# Substitutions in a minibinder against a phenylalanine–tRNA ligase domain

The target is the tRNA-binding domain of the phenylalanine–tRNA ligase beta subunit from Anaplasma marginale.

Target sequence: GQDPAPFVVARVGAVKPHPSADKLKVCEVFDGADHMQVVCGASNVREGMLSVLARCGAVMPNGGPTIVEAVLRGVKSHGMLCSADELGVQGWRAQDSGILDLPSSDYEVGDSFF

Starting minibinder: DPLITFLFKAMPALIAVETPADLRELVPHVHEARARVEANRDSLSARAVKNYRRMERKFKRNQKKYGVPDNAQ

Predicted structure:
Amino acid sequence: GQDPAPFVVARVGAVKPHPSADKLKVCEVFDGADHMQVVCGASNVREGMLSVLARCGAVMPNGGPTIVEAVLRGVKSHGMLCSADELGVQGWRAQDSGILDLPSSDYEVGDSFF
Amino acid sequence: DPLITFLFKAMPALIAVETPADLRELVPHVHEARARVEANRDSLSARAVKNYRRMERKFKRNQKKYGVPDNAQ
Repeated sequence: GQDPAPFVVARVGAVKPHPSADKLKVCEVFDGADHMQVVCGASNVREGMLSVLARCGAVMPNGGPTIVEAVLRGVKSHGMLCSADELGVQGWRAQDSGILDLPSSDYEVGDSFF
Repeated sequence: DPLITFLFKAMPALIAVETPADLRELVPHVHEARARVEANRDSLSARAVKNYRRMERKFKRNQKKYGVPDNAQ
């Protein structure tokens, strides 16, 4: 059978300040089927954007860690919103970091990114 | 598969374009992608086709927005 895709195009919903960490946001993330809470430190995260969610259980490429449910400064996080560097897809041109900001004209929520 | 790895790098780069000069720097990469796809057209995976079409669509929208022709340098 098929396992759930580890890296999925996801929509960021509500974005709220983290109660104890000024540079973190607490985000609602929709993966096409379920809503979940994800803590994000990227300066470019915003309500309505499409990005790439690494689900719990995803093995980050290039020797990266396995994503697990975590508690970040007292708030639970159920995955990670990813940058191009974290996904191993930066390379045609260097660019400043931030999580991927995917155009909705080119991507569908719920699709496997890879 | 070196081709699909190369194609996955296209969209982050094309999304980051903000100026005509940004796009001109990518023109050689787009031509390389086209050449590789043509060389392998009989054996492209569905994922390679999907990602190639996505690249072409974004590149053409950027060309219109920034006024950069295919043969720019």

All structures and binding effects are predictions from computer-modelled interfaces, not measurements.

1. Lys9Val in helix 1 and Arg54Glu in helix 3 together lower predicted affinity relative to the starting design, the first incumbent. Lys9 originally lies against target Val89, Gly91 and Trp92, while Arg54 meets target Tyr107 and hydrogen-bonds to the Asp106 backbone. The variant cannot be placed reliably. A shortened side chain or a new acid near Asp106 could be responsible.

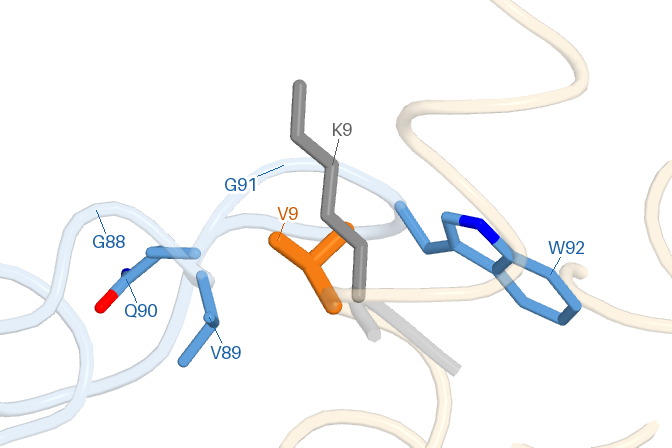
Lys9Val overlaid on the incumbent's pose, with the old side chain gray, the new one orange and target Gly88 to Trp92 blue. Dashes in these pictures mark polar contacts in a single prediction; only those that persist from model to model count as bonds in the text.

2. Phe6Tyr leaves predicted affinity about the same and is not kept. Either ring on helix 1 contacts target Trp92, and the hydrogen bond from the binder backbone persists, so the hydroxyl appears to add little. Binder Glu25 loses its salt bridge to target Arg93 without evident cost.

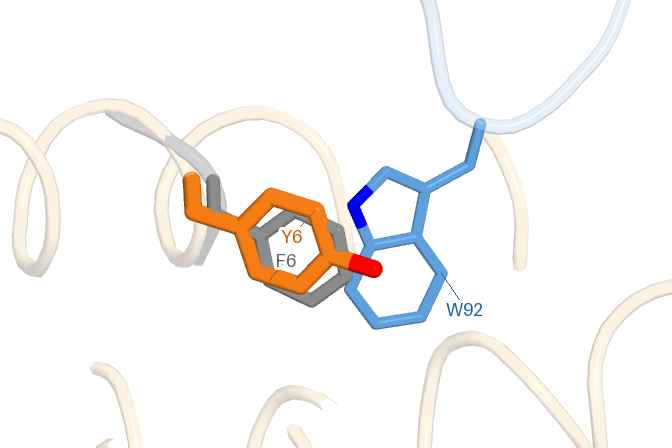
Phe6Tyr beside target Trp92.

3. With Ala13Gly, predicted affinity is lower. The alanine methyl rests against target Trp92, and the variant has no dependable binding mode. Glycine removes that methyl and may also loosen helix 1.

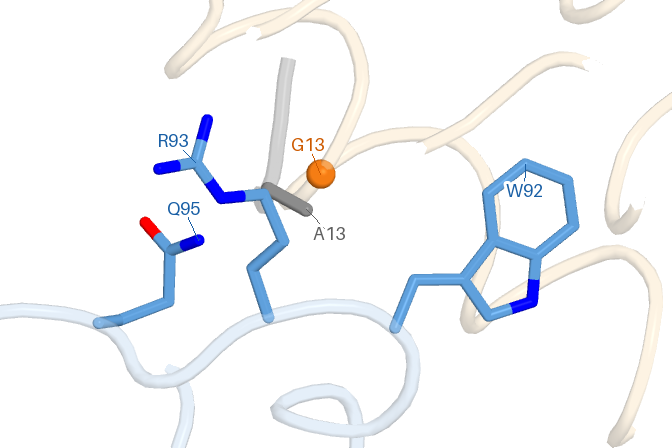
Ala13Gly with target Trp92, Arg93 and Gln95.

4. Asp22Arg lowers predicted affinity. Asp22, in helix 2, forms a salt bridge with target Arg93. The variant's placement is uncertain, but reversing the charge plausibly turns an attraction into a repulsion.

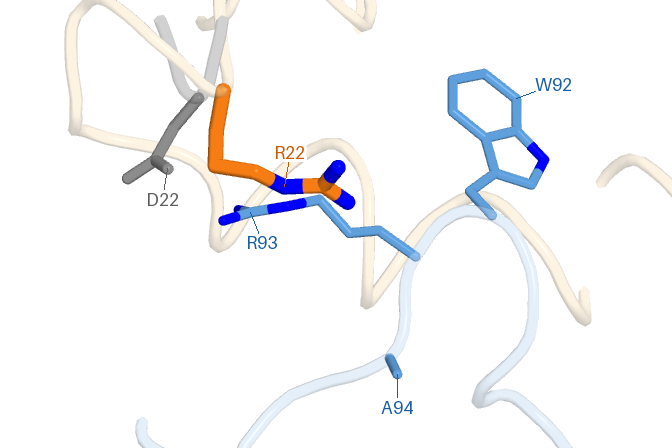
Asp22Arg overlaid on the incumbent's pose, with target Trp92, Arg93 and Ala94.

5. Ala10Val has little effect on predicted affinity, and the incumbent stands. Ala10 in helix 1 touches target Trp92, whereas the bulkier valine finds no consistent partner. The binder shifts: Phe6 leaves Trp92 and Lys9 leaves target Val89, while Pro12 reaches Trp92 and Phe8 reaches target Phe113. Gains and losses seem to cancel.

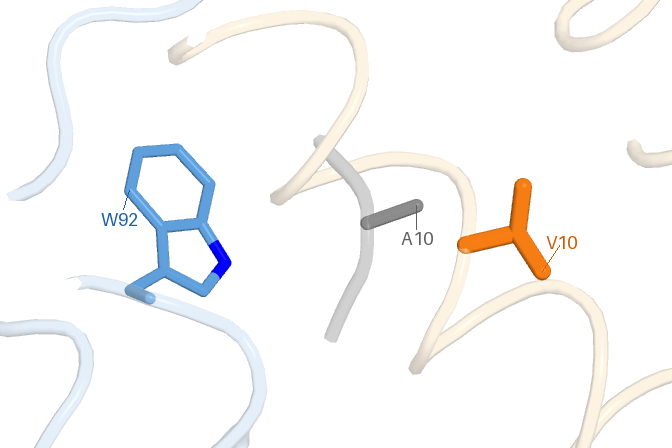
Ala10Val beside target Trp92.

6. Asp22Thr gives lower predicted affinity. Threonine cannot reproduce the salt bridge to target Arg93, and no reliable complex emerges. Since a small neutral residue also does poorly, the negative charge itself probably matters.

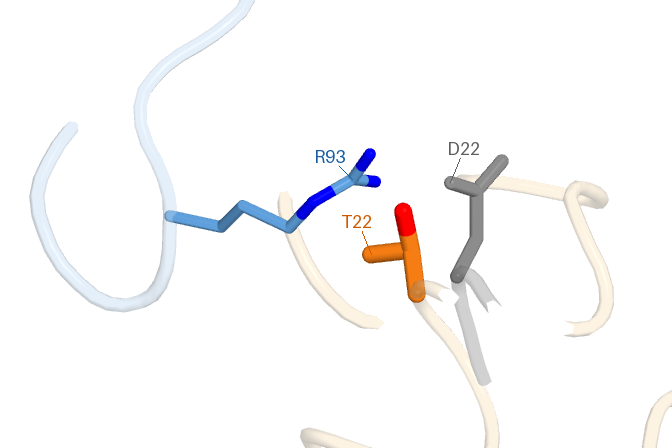
Asp22Thr overlaid on the incumbent's pose, with target Arg93.

7. When Phe6Tyr is paired with Met11Glu, predicted affinity is lower. Met11 in helix 1 lies against target Asp106 and Tyr107, and the variant's contacts are unresolved. Phe6Tyr alone is neutral, so suspicion falls on Glu11, which would replace a nonpolar contact with an acid next to Asp106.

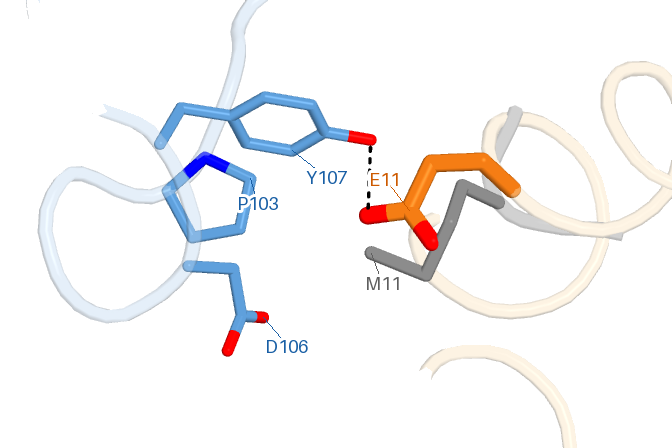
Met11Glu with target Pro103, Asp106 and Tyr107.

8. Pro12Leu yields higher predicted affinity and is carried forward. Proline contacts target Ala84, Val89 and Leu100, and leucine retains Val89 and Leu100. It probably suits this hydrophobic patch while giving helix 1 the backbone amide hydrogen that proline lacks. Elsewhere, binder Phe8 gains target Val89 and Phe113, and binder His29 hydrogen-bonds to target Trp92. The binder gives up its Phe6 backbone hydrogen bond and the contacts made by Leu26 and Ala33.

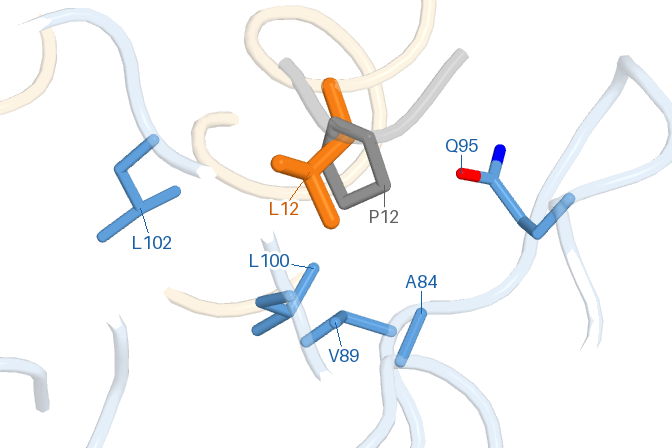
Pro12Leu with target Ala84, Val89, Leu100 and Leu102.

9. Lys58Arg leaves predicted affinity essentially unchanged and is not adopted. In the Leu12 incumbent, Lys58 on helix 3 forms a salt bridge with target Asp106. Arginine preserves that pairing, which may explain the tie, although the hydrogen bond from binder His29 to target Trp92 disappears.

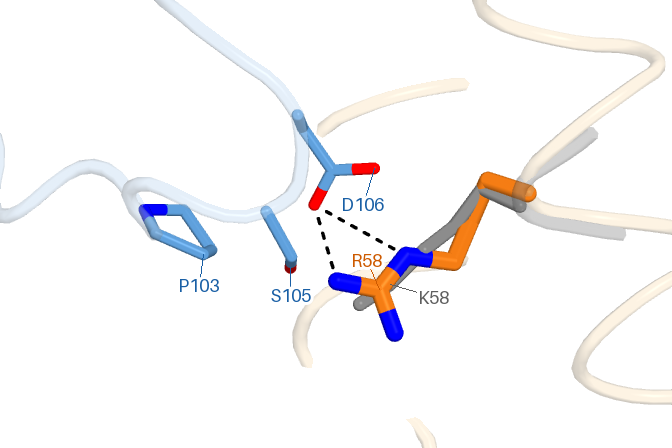
Lys58Arg with target Pro103, Ser105 and Asp106.

10. For Asp22Trp, predicted affinity is far lower. The variant has no trustworthy placement. A large indole cannot supply the charge that pairs with target Arg93, and it may also crowd that loop. Basic, small polar and aromatic replacements all fall short of aspartate.

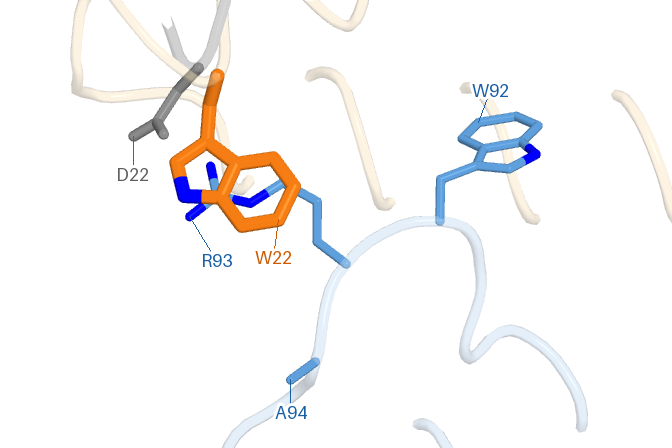
Asp22Trp overlaid on the incumbent's pose, with target Trp92, Arg93 and Ala94.

11. Arg54Trp sharply lowers predicted affinity. In the incumbent, Arg54 hydrogen-bonds to the backbone of target Asp106, lies against Tyr107 and forms a salt bridge with Asp111. The variant's binding mode is unresolved, but a rigid, neutral ring seems unlikely to match arginine's reach and charge on this acidic surface.

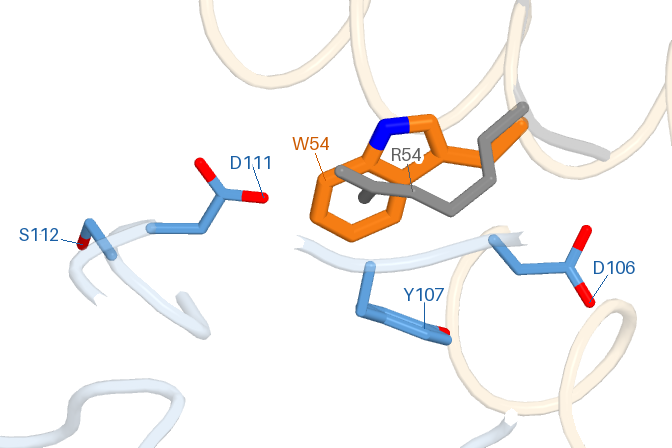
Arg54Trp overlaid on the incumbent's pose, with target Asp106, Tyr107 and Asp111.

12. Ala13Ser together with Lys58Arg gives higher predicted affinity, and both enter the incumbent. Where alanine touches target Trp92, serine hydrogen-bonds to the backbone of Trp92 and Arg93 and rests against Arg93. Arg58 keeps the salt bridge to target Asp106 and adds a hydrogen bond to Ser105. Binder Ala10 loses its contact with Trp92, and His29 its hydrogen bond. Because Lys58Arg alone is neutral, the gain probably comes from the small hydroxyl satisfying the loop backbone, though a joint effect is not excluded.

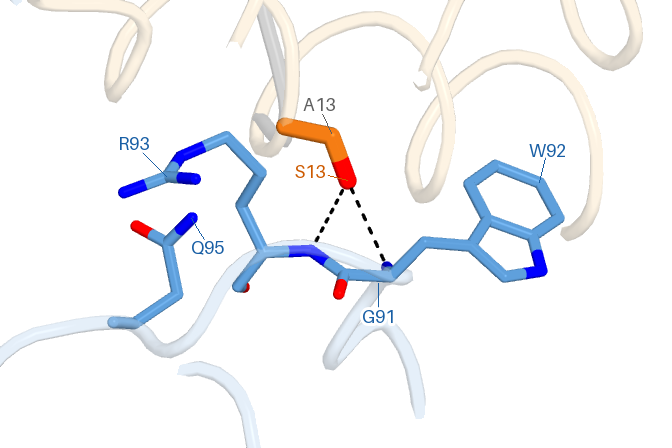
Ala13Ser with target Gly91, Trp92, Arg93 and Gln95.

13. With Phe8Val, predicted affinity is far higher, and the substitution is kept. Phe8 in helix 1 contacts target Val89, Phe113 and Phe114. Valine holds Val89 and Phe113, while binder Ile4 takes up Phe114. A compact side chain may let the helix sit better on this hydrophobic patch, but the contacts alone do not explain so large a gain.

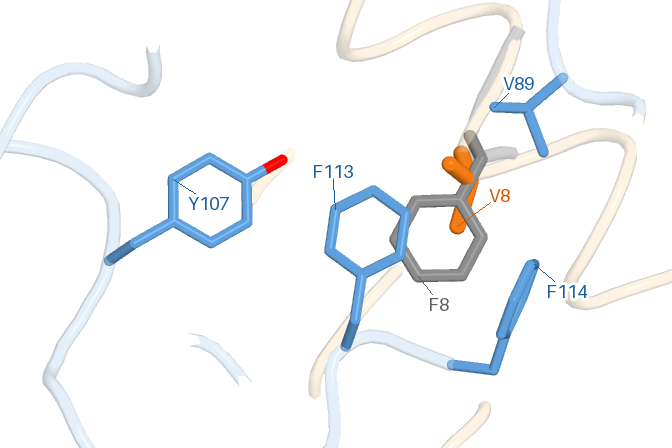
Phe8Val with target Val89, Tyr107, Phe113 and Phe114.

14. Glu25Met makes no clear difference to predicted affinity, so glutamate stays. This helix 2 position trades a salt bridge with target Arg93 for packing against Trp92 and Arg93. Its charge appears more dispensable than that of binder Asp22.

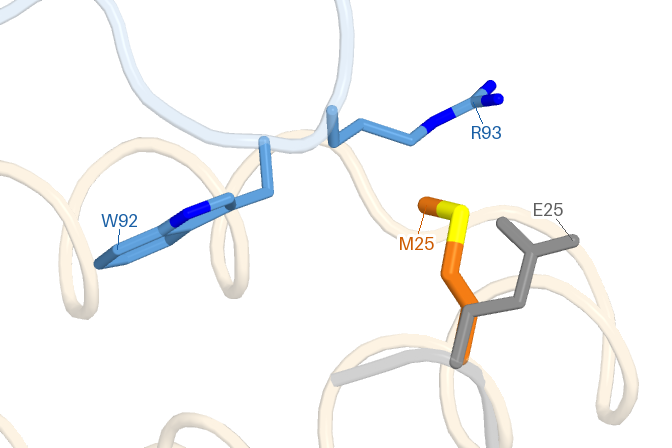
Glu25Met with target Trp92 and Arg93.

15. Lys9His results in lower predicted affinity. Lysine runs along the target loop from Val89 to Trp92. Histidine adds hydrogen bonds to the backbone of target Gly88 and Gly91 but leaves Gln90. Binder Ala10 regains Trp92, while Ser13 loses its bond to the target Arg93 backbone. The flexible lysine may fit this loop better than a ring, despite the new bonds.

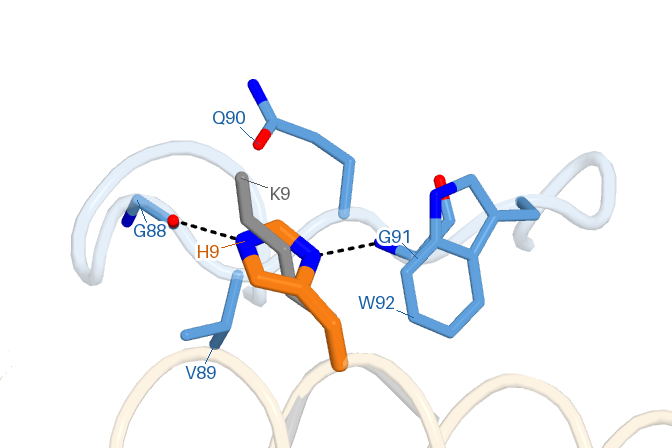
Lys9His with target Gly88 to Trp92.

16. After Ala16Gln, predicted affinity is about level, and the incumbent is retained. Ala16 in helix 1 only grazes target Arg93 and Gln95. Glutamine contacts them more fully, and binder Arg47 gains hydrogen bonds to the backbone of target Ser112 and Phe114. Why these additions bring no benefit is unclear.

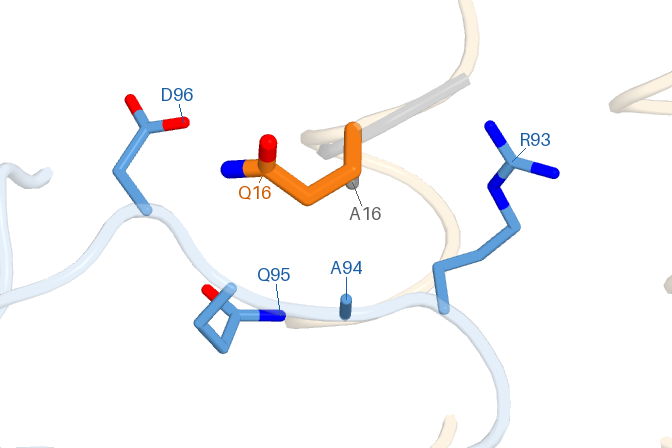
Ala16Gln with target Arg93 to Asp96.

17. Arg47Asn leaves predicted affinity much as it is and is not kept. Both side chains reach from helix 3 to target Phe114, and asparagine also hydrogen-bonds to its backbone. A positive charge seems unnecessary here.

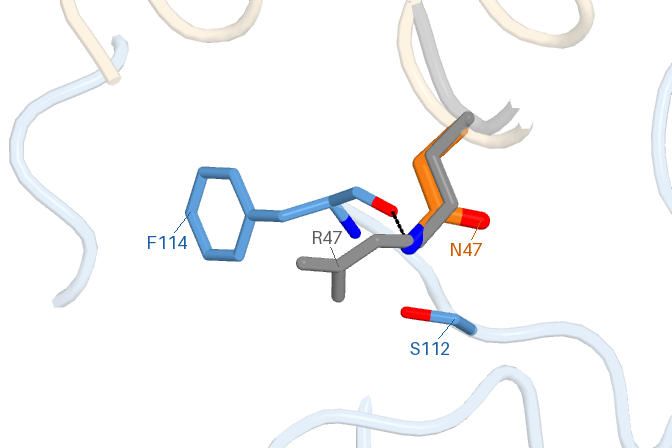
Arg47Asn with target Ser112 and Phe114.

The best design is the variant from trial 13, which carries Phe8Val, Pro12Leu, Ala13Ser and Lys58Arg. Its interface is modelled with confidence, and its predicted affinity is far higher than that of the starting design.

Final minibinder: DPLITFLVKAMLSLIAVETPADLRELVPHVHEARARVEANRDSLSARAVKNYRRMERRFKRNQKKYGVPDNAQ

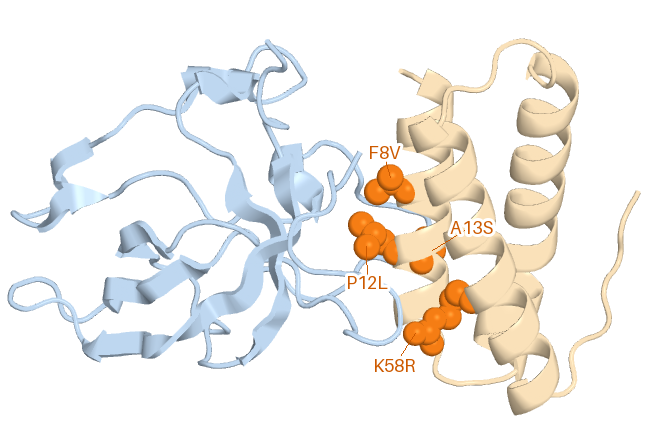
The final complex, with the target pale blue, the binder pale orange and side chains that differ from the start as orange spheres.

The predictions favor a binder whose first helix presents aliphatic side chains to the target's hydrophobic surface: a compact Val8 against target Val89 and Phe113, and Leu12 against Val89 and Leu100. Along the loop bearing target Trp92, they favor a long, flexible Lys9 and a small, hydrogen-bonding Ser13. Binder Phe6 and His29 also contact that tryptophan.

On the other helices, the predictions favor complementary charges: an acid at binder position 22 for target Arg93, arginine at 54 beside target Asp106 and Tyr107, and a basic residue at 58 for Asp106. Binder positions 6, 10, 16, 25 and 47 tolerate the replacements tried, without gain. The changes to avoid are loss of the acid at 22, glycine at 13, histidine at 9, tryptophan at 54 and probably an acid in place of Met11.